Designing an antibody Fv against a Ruminococcus class D sortase

A cysteine, the residue sortases use to cut and join proteins, lies on a strand within the site considered here. The target is a class D sortase from an unclassified Ruminococcus, possibly one domain of the full protein, and the binder is an antibody Fv. Every structure and outcome below is a model's prediction about the interface, and none was measured in a laboratory.

Target sequence: MGSLFFSNTEKNFSEKYNNIFVPVNEETKPVENKETIKLSEIEFPSYGDQFGELIIEDCQINTKLFFGDNDIALNNGVGLYNGSAIPGYGKTILIGGHNNTYFNGLKYAQTGQQILIRTSYGNYKYEITDVQIKNYNDKSAYDLAADKENLILYTCYPFDELGLTPKRCFVYAKPLSSNIQIDKTK

Starting design: VH: EVKLVESGGGLVQPGGSRKLSCAASGFTFDDYMMAWVRQAPGKGPEWVAFIFNFIAVTYYADTVTGRFTISRENAKNTLYLEMSSLRSEDTAMYYCARAEHDLDGGFTFDYWGQGTSVTVSS VL: DVVMTQTPLSLPVSLGDQASISCRSSQSLLNSWGGDLLHWYLQKPGQSPKLLIYKVSDRASGVPDRFSGSGSGTDFTLKISRVEAEDLGVYFCSQTKNYPITFGGGTKLEIK

This is the structural model for those sequences.
Amino acid sequence: MGSLFFSNTEKNFSEKYNNIFVPVNEETKPVENKETIKLSEIEFPSYGDQFGELIIEDCQINTKLFFGDNDIALNNGVGLYNGSAIPGYGKTILIGGHNNTYFNGLKYAQTGQQILIRTSYGNYKYEITDVQIKNYNDKSAYDLAADKENLILYTCYPFDELGLTPKRCFVYAKPLSSNIQIDKTK
Amino acid sequence: EVKLVESGGGLVQPGGSRKLSCAASGFTFDDYMMAWVRQAPGKGPEWVAFIFNFIAVTYYADTVTGRFTISRENAKNTLYLEMSSLRSEDTAMYYCARAEHDLDGGFTFDYWGQGTSVTVSS
Amino acid sequence: DVVMTQTPLSLPVSLGDQASISCRSSQSLLNSWGGDLLHWYLQKPGQSPKLLIYKVSDRASGVPDRFSGSGSGTDFTLKISRVEAEDLGVYFCSQTKNYPITFGGGTKLEIK
């Protein structure tokens, strides 16, 4: 199995979602009178396929968001951590990417900047509230048990360094708005 | 203390069906991905299926795809494996396993139940 | 699928001996974060497997420091500096870099 086969597979990812994604300049709806979708009605992609887009204009980040964080996904964008919640679920959303490519712009992250996540089922805005450097095994970096939605982006630290590093840059954000609410009932 | 208790095994004829259950306690079930892993006598473990903690995303080994269904009821702290079209090669001890995942991409089965035996024999 | 090959299949020892178990993968286990996703489990007779070592060299909780792991890429080793009776059983390596998740066939550590 050669890298050429993986390259061809990667080219098919964005075509799967061409009809769903809105233009980058389209705004999310106000929080009131949101449309609702049942969790059971969301059609998730296969592991490693594109799930959405992640945009942080102030960080010069506009990248594909993949369902999963395998090598194929992270070579083409940023990836949803296995076991993370999804935007709109009301729990912790955890997204990783490489410090020298798609998440290199996190070196510009500051409190107050906005993150836009566009998915197959809705658009979600977040506001950055904190940026911290922590060891990769620091238990305080995230809480999957959190009872309210929070977004965490992470990458290796320092930026632009290759190879094994023990540090991670964590960018924390709170929800601002969305146009679709997830109904978690069956 | 983390505890995983499987049930529902037994003797089944080829082509038959069986539903396994795993009762979890001692941890916040919703926060963990869960798996079924089986072990035929004298063999190494074989991963069977995986289920994400918050969403209905599932993954299956090729050997069981289309025949087995993993599911969970987070409100009941229970993991399930529905098995159909059973074959003699499905004979194994079936383990419920909890998945532990680190941000560096590490991922392990850190707790296993004691297993429930499924024997497919005519 | 990533094939995990263990050697030896059986390793007879005397108590107090050093033991060394090899695991080779058919593909590199180095992930995008720079770590190798290779893990070791011990299955004592009549028990389910238990996590022993994760990510090549990190000991699971309660695992004594006489157990150590090393290696990278496709070649990995588990060492026991002084074998004790409680260490007897079957050792399995496992990879979690690629789906499907796969295990080695096992190495039985047993008394001579």
């Amino acid at each position: 199995m050669g890298s050429l086969f993986f390259s061809n597979t990667e080219k098919n990812f964005s075509e799967k979602y061409n009809n769903i994604f809105v233009p980058v300049n389209e705004e999310t709806k106000p929080v009131e009178n949101k449309e609702t979708i049942k969790l059971s009605e969301i059609e998730f992609p296969s592991y490693g396929d594109q799930f959405g887009e992640l945009i942080i204009e102030d960080c010069q980040i506009n990248t594909k968001l993949f369902f999963g964080d395998n090598d194929i996904a992270l070579n083409n964008g940023v990836g949803l951590y296995n076991g993370s919640a999804i935007p709109g679920y009301g729990k912790t959303i955890l997204i990783g990417g490489h410090n020298n490519t798609y998440f290199n712009g996190l070196k510009y992250a500051q409190t107050g900047q906005q993150i836009l996540i566009r998915t197959s089922y809705g658009n979600y805005k977040y506001e950055i509230t904190d940026v911290q450097i922590k060891n990769y095994n620091d238990k305080s970096a995230y809480d999957l048990a959190a009872d309210k939605e929070n977004l965490i982006l992470y990458t290796c630290y320092p930026f632009d360094e290759l190879g094994l590093t023990p540090k991670r840059c964590f960018v924390y954000a709170k929800p601002l708005s969305s146009n679709i609410q997830i109904d978690k009932t069956k | 203390e983390v505890k995983l208790v499987e049930s529902g095994g037994g003797l089944v004829q080829p082509g038959g069906s069986r539903k396994l259950s795993c009762a979890a306690s001692g941890f916040t079930f919703d926060d963990y991905m869960m798996a079924w892993v089986r072990q035929a006598p004298g063999k190494g473990p074989e991963w069977v299926a995986f289920i994400f903690n918050f969403i209905a995303v599932t993954y299956y080994a090729d050997t069981v795809t289309g025949r087995f269904t993993i599911s969970r009821e987070n409100a009941k702290n229970t993991l399930y494996l529905e098995m159909s079209s059973l074959r003699s090669e499905d004979t194994a001890m079936y383990y419920c396993a909890r998945a532990e995942h680190d941000l560096d991409g590490g991922f392990t089965f850190d707790y296993w139940g004691q297993g429930t035996s499924v024997t497919v024999s005519s | 699928d990533v094939v995990m090959t263990q050697t030896p299949l059986s390793l007879p020892v005397s108590l107090g001996d050093q033991a060394s178990i090899s695991c080779r993968s058919s593909q590199s286990l180095l992930n995008s974060w720079g770590g190798d996703l290779l893990h070791w489990y011990l299955q004592k007779p009549g028990q389910s497997p238990k996590l022993l070592i994760y990510k090549v060299s990190d000991r699971a909780s309660g695992v004594p420091d006489r157990f150590s792991g090393s290696g990278s890429g496709t070649d990995f080793t588990l060492k026991i500096s002084r074998v004790e009776a409680e260490d007897l059983g079957v050792y399995f390596c496992s990879q979690t870099k690629n789906y499907p998740i796969t295990f080695g066939g096992g190495t039985k550590l047993e008394i001579k």

Binder residues are marked HC (heavy chain) or LC (light chain), and unmarked residues, such as that cysteine, C156, belong to the target. Numbering runs sequentially along each chain and follows no antibody scheme. Each variant is built on the current lead and compared with it, beginning with the starting design.

1. LC G35, in CDR-L1, only grazes L164, and LC T96, in CDR-L3, makes no lasting contact. With LC G35A + LC T96S, is predicted binding tightened or loosened? Tightened, by the look of it, and this variant becomes the current lead. Neither new residue holds a contact with the target, but HC F50 now rests against Y47 and the HC D102 backbone hydrogen-bonds to Y81. The benefit may be indirect, through how the loops settle, and cannot be assigned to either mutation.

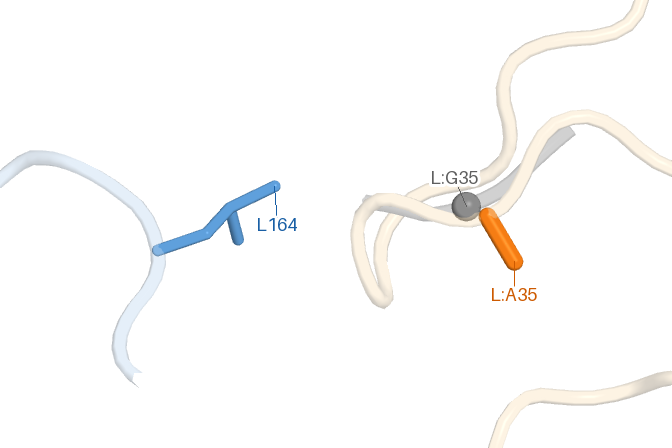
LC G35A is shown near L164, with the old side chain gray, the new one orange and target residues blue, as in all the close-ups. Throughout, dashed lines are the polar contacts of just the one model drawn; the text follows the consensus of the predictions, so the two can differ.

2. In CDR-H2, HC F52 sits against Y47 and N82, while HC F54 lies on S84, A85, Y89 and K91. How is modelled binding affected by HC F52Y + HC F54Y? It isn't, really, so the lead is unchanged. HC Y52 touches F67 and hydrogen-bonds to N82. HC Y54 keeps the old ring's neighbors and forms hydrogen bonds with Y89 and the L144 backbone. HC D31 gains a salt bridge with K91, while HC F50 leaves Y47. These exposed polar bonds may do little more than replace bonds to water.

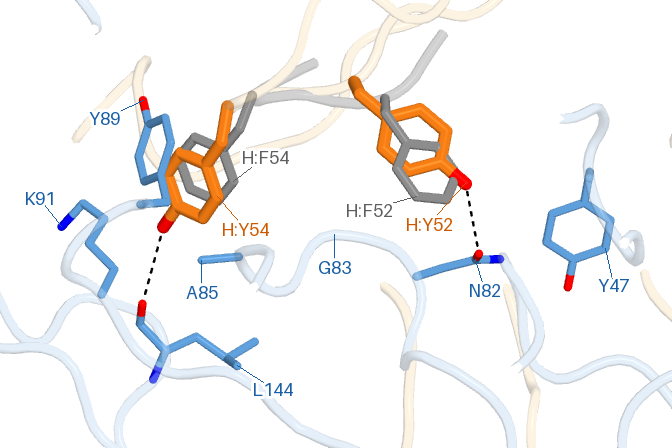
HC F52Y and HC F54Y are shown with Y47, N82, G83, A85, Y89, K91 and L144.

3. HC I55 nestles among F44, F67 and I86, and LC S32 hydrogen-bonds to D71 and H98. What happens to binding when the binder carries HC I55T + LC S32T? Predicted binding probably stays level, and neither mutation is kept. HC T55 retains F44 and I86 but loses F67. LC T32 preserves the serine's hydrogen bonds, as another small hydroxyl side chain might, and also presses on D71. New hydrogen bonds from HC Y59 to Y47 and between the backbones of LC W33 and L164 may offset the lost packing.

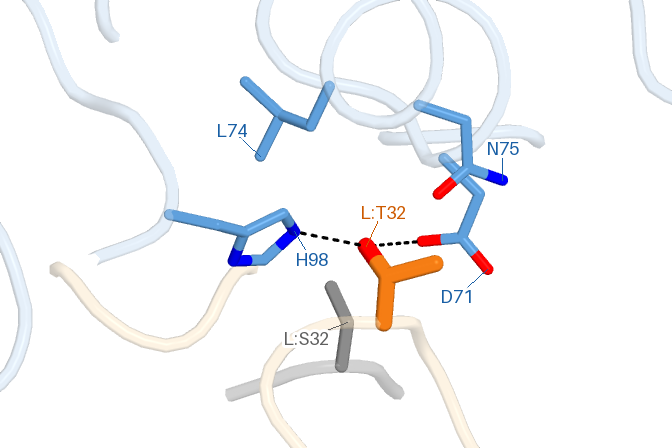
LC S32T is shown with D71, L74, N75 and H98.

4. HC L103, in CDR-H3, sits in an aromatic pocket formed by Y81, Y142, Y154 and F170, while HC F107 just brushes N82. Does HC L103Y + HC F107Q improve binding, or is it a liability? It is a predicted liability, and the lead stands. HC Y103 keeps all four aromatic neighbors, adds Y136 and hydrogen-bonds to the backbone from N135 to D138. HC Q107 still only brushes N82. The contacts do not explain the decline, though the larger ring may fit with strain or pay a cost for burying its hydroxyl.

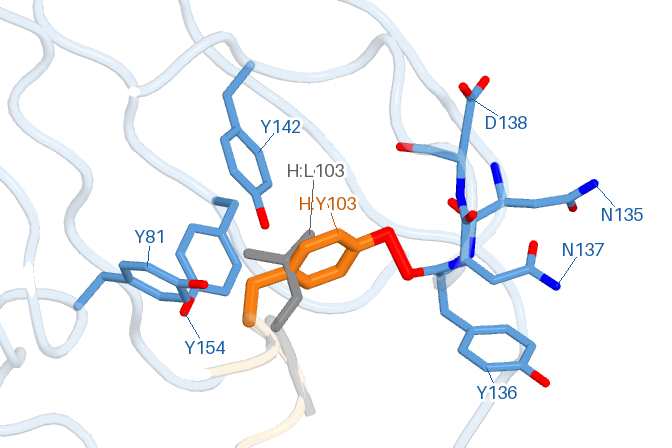
HC L103Y is shown with Y81, N135, Y136, N137, D138, Y142 and Y154.

5. HC F54 covers S84, A85, Y89 and K91, and LC N31 lies at the edge of contact with D71. What is HC F54L + LC N31E likely to do to modelled binding? Likely diminish it, and by a wide margin, so both are dropped. HC L54 loses S84, and LC E31 brings a negative charge up against D71. Repulsion between the two carboxylates is a plausible cause, as is the loss of a flat ring that both phenylalanine and tyrosine supply.

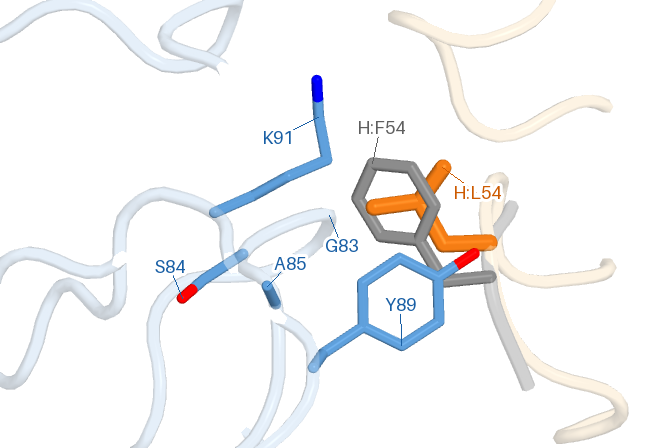
HC F54L is shown with G83, S84, A85, Y89 and K91.

6. HC V57 meets the rings of F44, Y47 and F67, whereas LC L30 scarcely reaches D71. Does HC V57S + LC L30W reduce predicted affinity for the target? Yes, it seems to decrease, and the lead stays. HC S57 touches only F67, and LC W30 leans on L164. HC H101 also trades a hydrogen bond with D69 for one with Y81. A small polar serine probably covers the aromatic patch poorly, although the bulky tryptophan may share the blame.

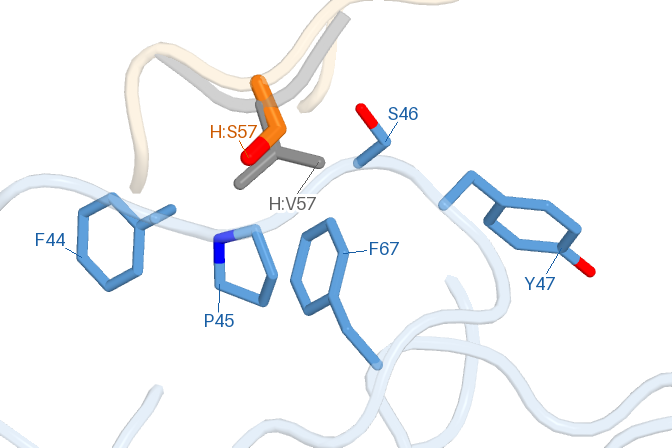
HC V57S is shown with F44, P45, S46, Y47 and F67.

7. HC I55 contacts F44, F67 and I86, and HC Y59 rests on Y47. With HC I55V + HC Y59S, is predicted binding tightened or loosened? Seemingly neither, and the variant is set aside. HC V55 gives up F67, HC S59 still reaches Y47, and the HC D102 backbone loses its bond to Y81. Valine and threonine at HC 55 both keep F44 and I86, which suggests that a shorter branched side chain is enough there.

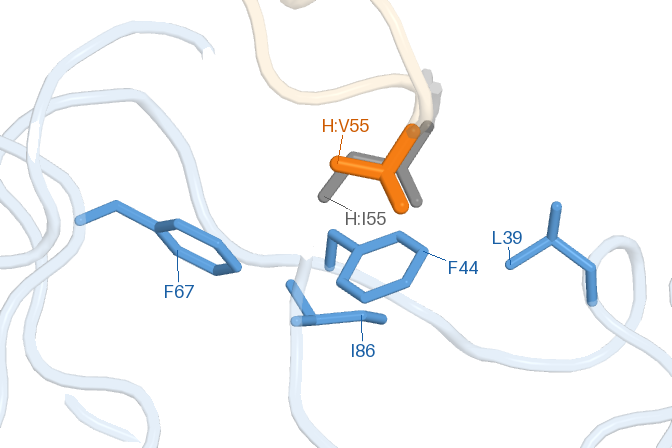
HC I55V is shown with L39, F44, F67 and I86.

8. HC F50 lies against Y47, and HC L103 occupies the aromatic pocket. How is modelled binding affected by HC F50V + HC L103R? Negatively, and severely, so the lead is retained. HC V50 has no stable contact. HC R103 keeps Y142 but abandons Y81, Y154 and F170, reaching toward N137 and the D138 backbone. HC N53 loses its hold on G83 as well. The pocket probably rejects a charged group, a likelier cause than HC F50V, since HC F50 also leaves Y47 in variants that hold level.

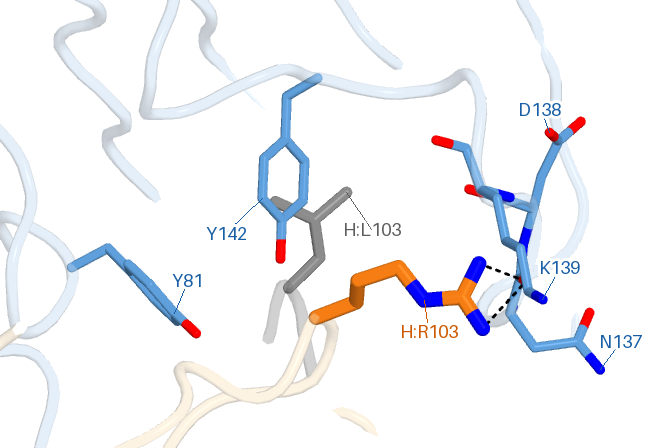
HC L103R is shown with Y81, N137, D138, K139 and Y142, with the old binder laid onto the new pose.

9. HC N53 hydrogen-bonds to the G83 backbone, and LC W33 lies against L74, H98, Y154 and C156. What happens to binding when the binder carries HC N53S + LC W33D? Predicted binding probably deteriorates sharply, and the variant is discarded. The model cannot place the binder with confidence, so there are no new contacts to interpret. Aspartate presumably cannot fill the space of an indole ring, and serine may fall short of G83, but the two effects cannot be separated.

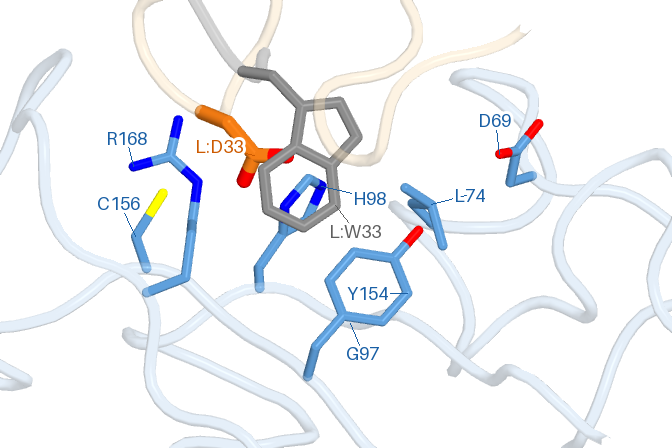
LC W33D is shown with D69, L74, G97, H98, Y154, C156 and R168.

10. LC S32 forms hydrogen bonds with D71 and H98, and LC G34 is just within reach of L164. Does LC S32G + LC G34R improve binding, or is it a liability? The prediction makes it a liability, leaving the lead in place. LC G32 loses the hydrogen bonds and only skims both partners, while LC R34 lies along L164. Since threonine keeps those bonds in a neutral variant, the missing hydroxyl is a reasonable suspect. Replacing a glycine could also strain the loop.

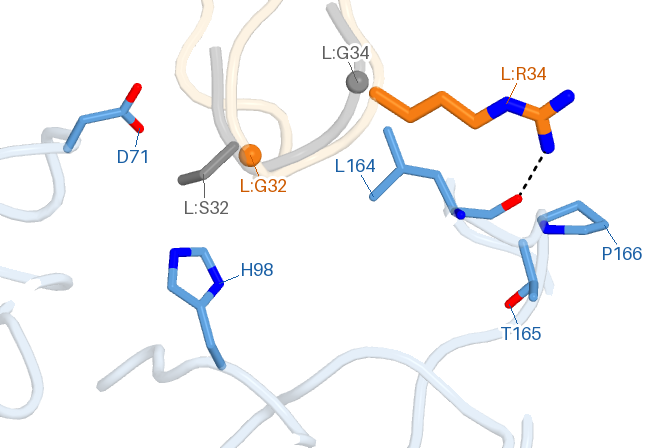
LC S32G and LC G34R are shown with D71, H98, L164, T165 and P166.

11. HC M33 rests on N82 and G83, and LC W33 fills the space beside C156. What is HC M33V + LC W33K likely to do to predicted binding? Likely diminish it, so neither is carried forward. HC V33 hardly reaches G83. LC K33 makes a salt bridge with D69, hydrogen-bonds to Y154 and touches L74, but no longer contacts H98 or C156. Variants with either charge at LC 33 fare worse, which suggests a need for a broad ring, although each has a second mutation.

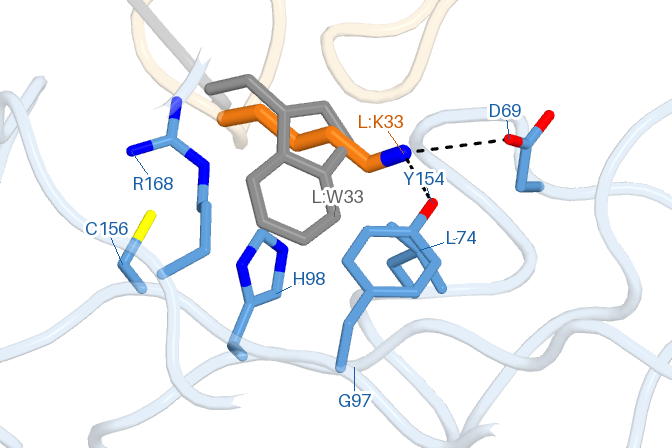
LC W33K is shown with D69, L74, G97, H98, Y154, C156 and R168.

12. HC D31, in CDR-H1, makes only glancing contact with K91 and A145, and HC F52 sits against Y47 and N82. Does HC D31V + HC F52Y reduce predicted affinity? No, it seems to increase, and this variant becomes the current lead. HC V31 settles on L144 and A145. HC Y52 again touches F67 and hydrogen-bonds to N82, while HC F50 and LC Y99 leave Y47. HC F52Y brought no gain alongside HC F54Y, so matching valine to a nonpolar patch is the likelier explanation, though it is never tested alone.

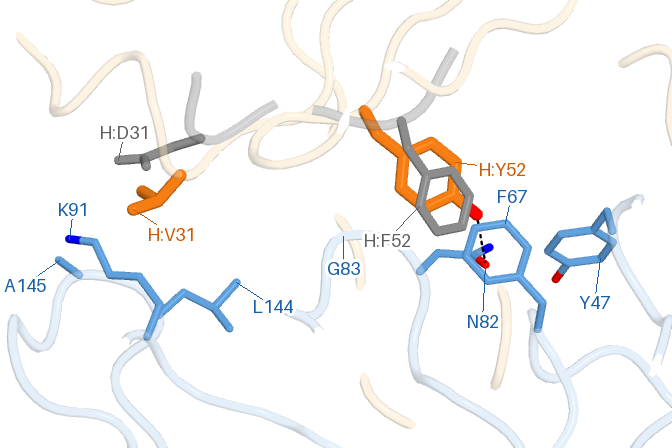
HC D31V and HC F52Y are shown with Y47, F67, N82, G83, K91, L144 and A145.

13. HC A56 has no lasting contact, and HC D104 forms a salt bridge with R168. With HC A56D + HC D104E, is predicted binding tightened or loosened? Seemingly neither, so the lead is unchanged. HC D56 touches L39, and HC E104 keeps the salt bridge while reaching Y136. Either acid appears able to pair with R168.

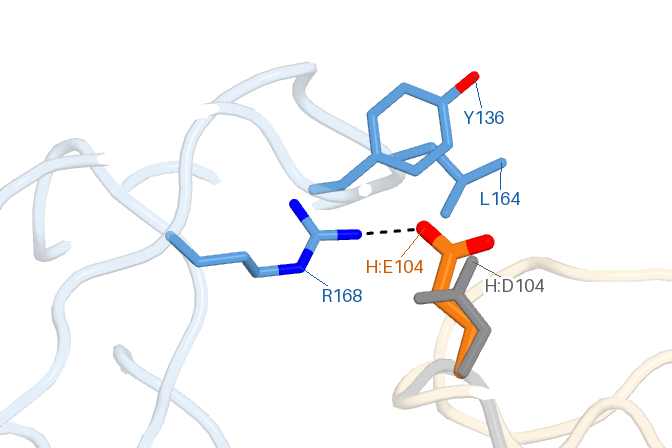
HC D104E is shown with Y136, L164 and R168.

14. HC T58 makes no consistent contact, and HC D104 is paired with R168. How is modelled binding affected by HC T58S + HC D104E? Hardly at all, and neither is kept. HC S58 stays clear of the target, and HC E104 again meets R168 and Y136. HC Y59 gains a hydrogen bond to the Y47 backbone, while LC W33 loses G97. This second level result suggests that the acid's extra length adds little.

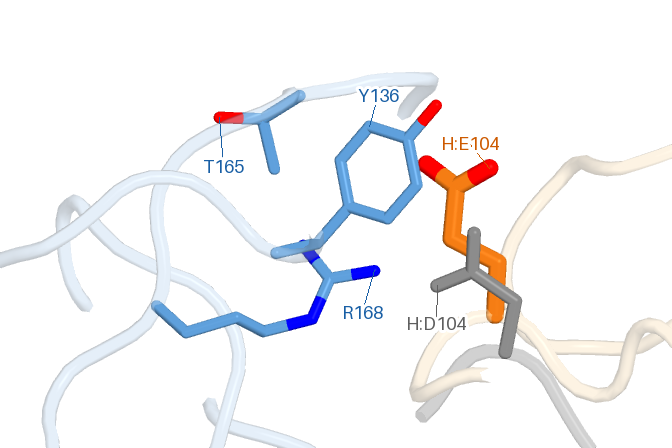
HC D104E is shown with Y136, T165 and R168.

15. In the current lead, neither HC A56 nor HC F107 holds a contact with the target. What happens to binding when the binder carries HC A56D + HC F107D? Predicted binding probably improves, making this the current lead. HC D56 has no stable contact and HC D107 only grazes N82. However, HC H101 now touches D69 and hydrogen-bonds to N82, as HC Y52 gives up its own bond to that residue, and the HC L103 backbone bonds to Y154. HC D107 may help CDR-H3 settle, given that HC A56D also appeared in a neutral variant, but neither mutation is isolated.

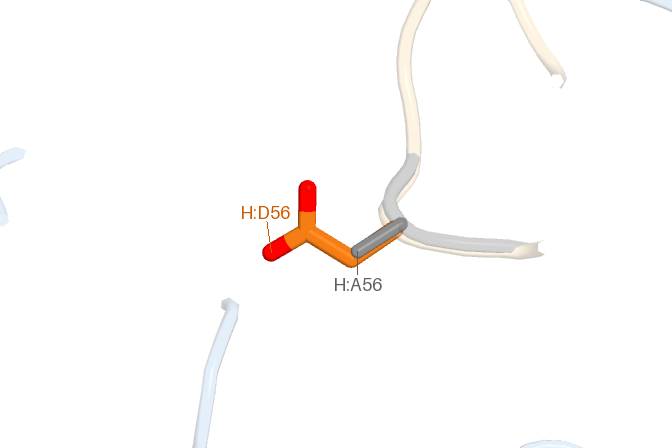
HC A56D is shown with no target residue close enough to be drawn.

Variant 15 is the best design overall, with a confidently modelled interface and far better predicted binding than the start. It carries LC G35A + LC T96S, HC D31V + HC F52Y and HC A56D + HC F107D.

Final design: VH: EVKLVESGGGLVQPGGSRKLSCAASGFTFDVYMMAWVRQAPGKGPEWVAFIYNFIDVTYYADTVTGRFTISRENAKNTLYLEMSSLRSEDTAMYYCARAEHDLDGGDTFDYWGQGTSVTVSS VL: DVVMTQTPLSLPVSLGDQASISCRSSQSLLNSWGADLLHWYLQKPGQSPKLLIYKVSDRASGVPDRFSGSGSGTDFTLKISRVEAEDLGVYFCSQSKNYPITFGGGTKLEIK

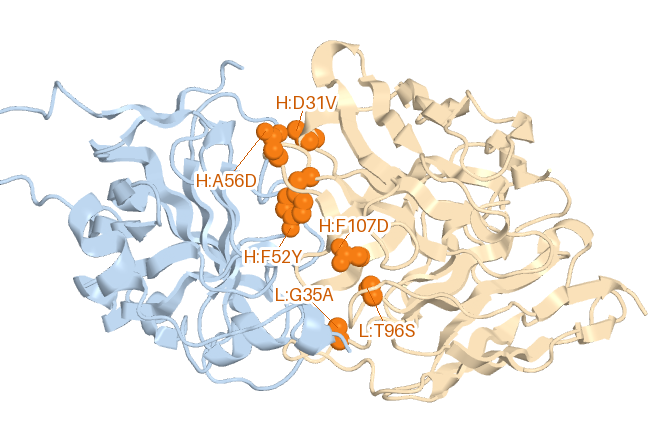
The whole final complex is shown with the target pale blue, the binder pale orange and the side chains that differ from the start as orange spheres.

Because the mutations come in pairs, what this target wants at any one position remains an inference. The predictions favor tryptophan at LC 33 beside C156 and leucine at HC 103 among Y81, Y142, Y154 and F170. They also favor an aromatic ring at HC 54 and nonpolar side chains at HC 31, against L144 and A145, and at HC 57, against F44 and F67. HC 55 tolerates several branched side chains.

The favored polar contacts are a small hydroxyl at LC 32 for D71 and H98, and either acid at HC 104 for R168. The best design also keeps HC N53 and HC M33 on G83, HC H101 between D69, Y81 and N82, and salt bridges from HC E100 to K139 and LC K97 to D71. Positions with little direct contact, such as LC 35, LC 96, HC 56 and HC 107, are worth varying too.

The predictions argue against a charge at LC 33, arginine or tyrosine at HC 103, an acid at LC 31 next to D71, and stripping back HC 57 or LC 32. They give no reason to expect that extra hydrogen bonds or salt bridges will make up for a poorer nonpolar fit.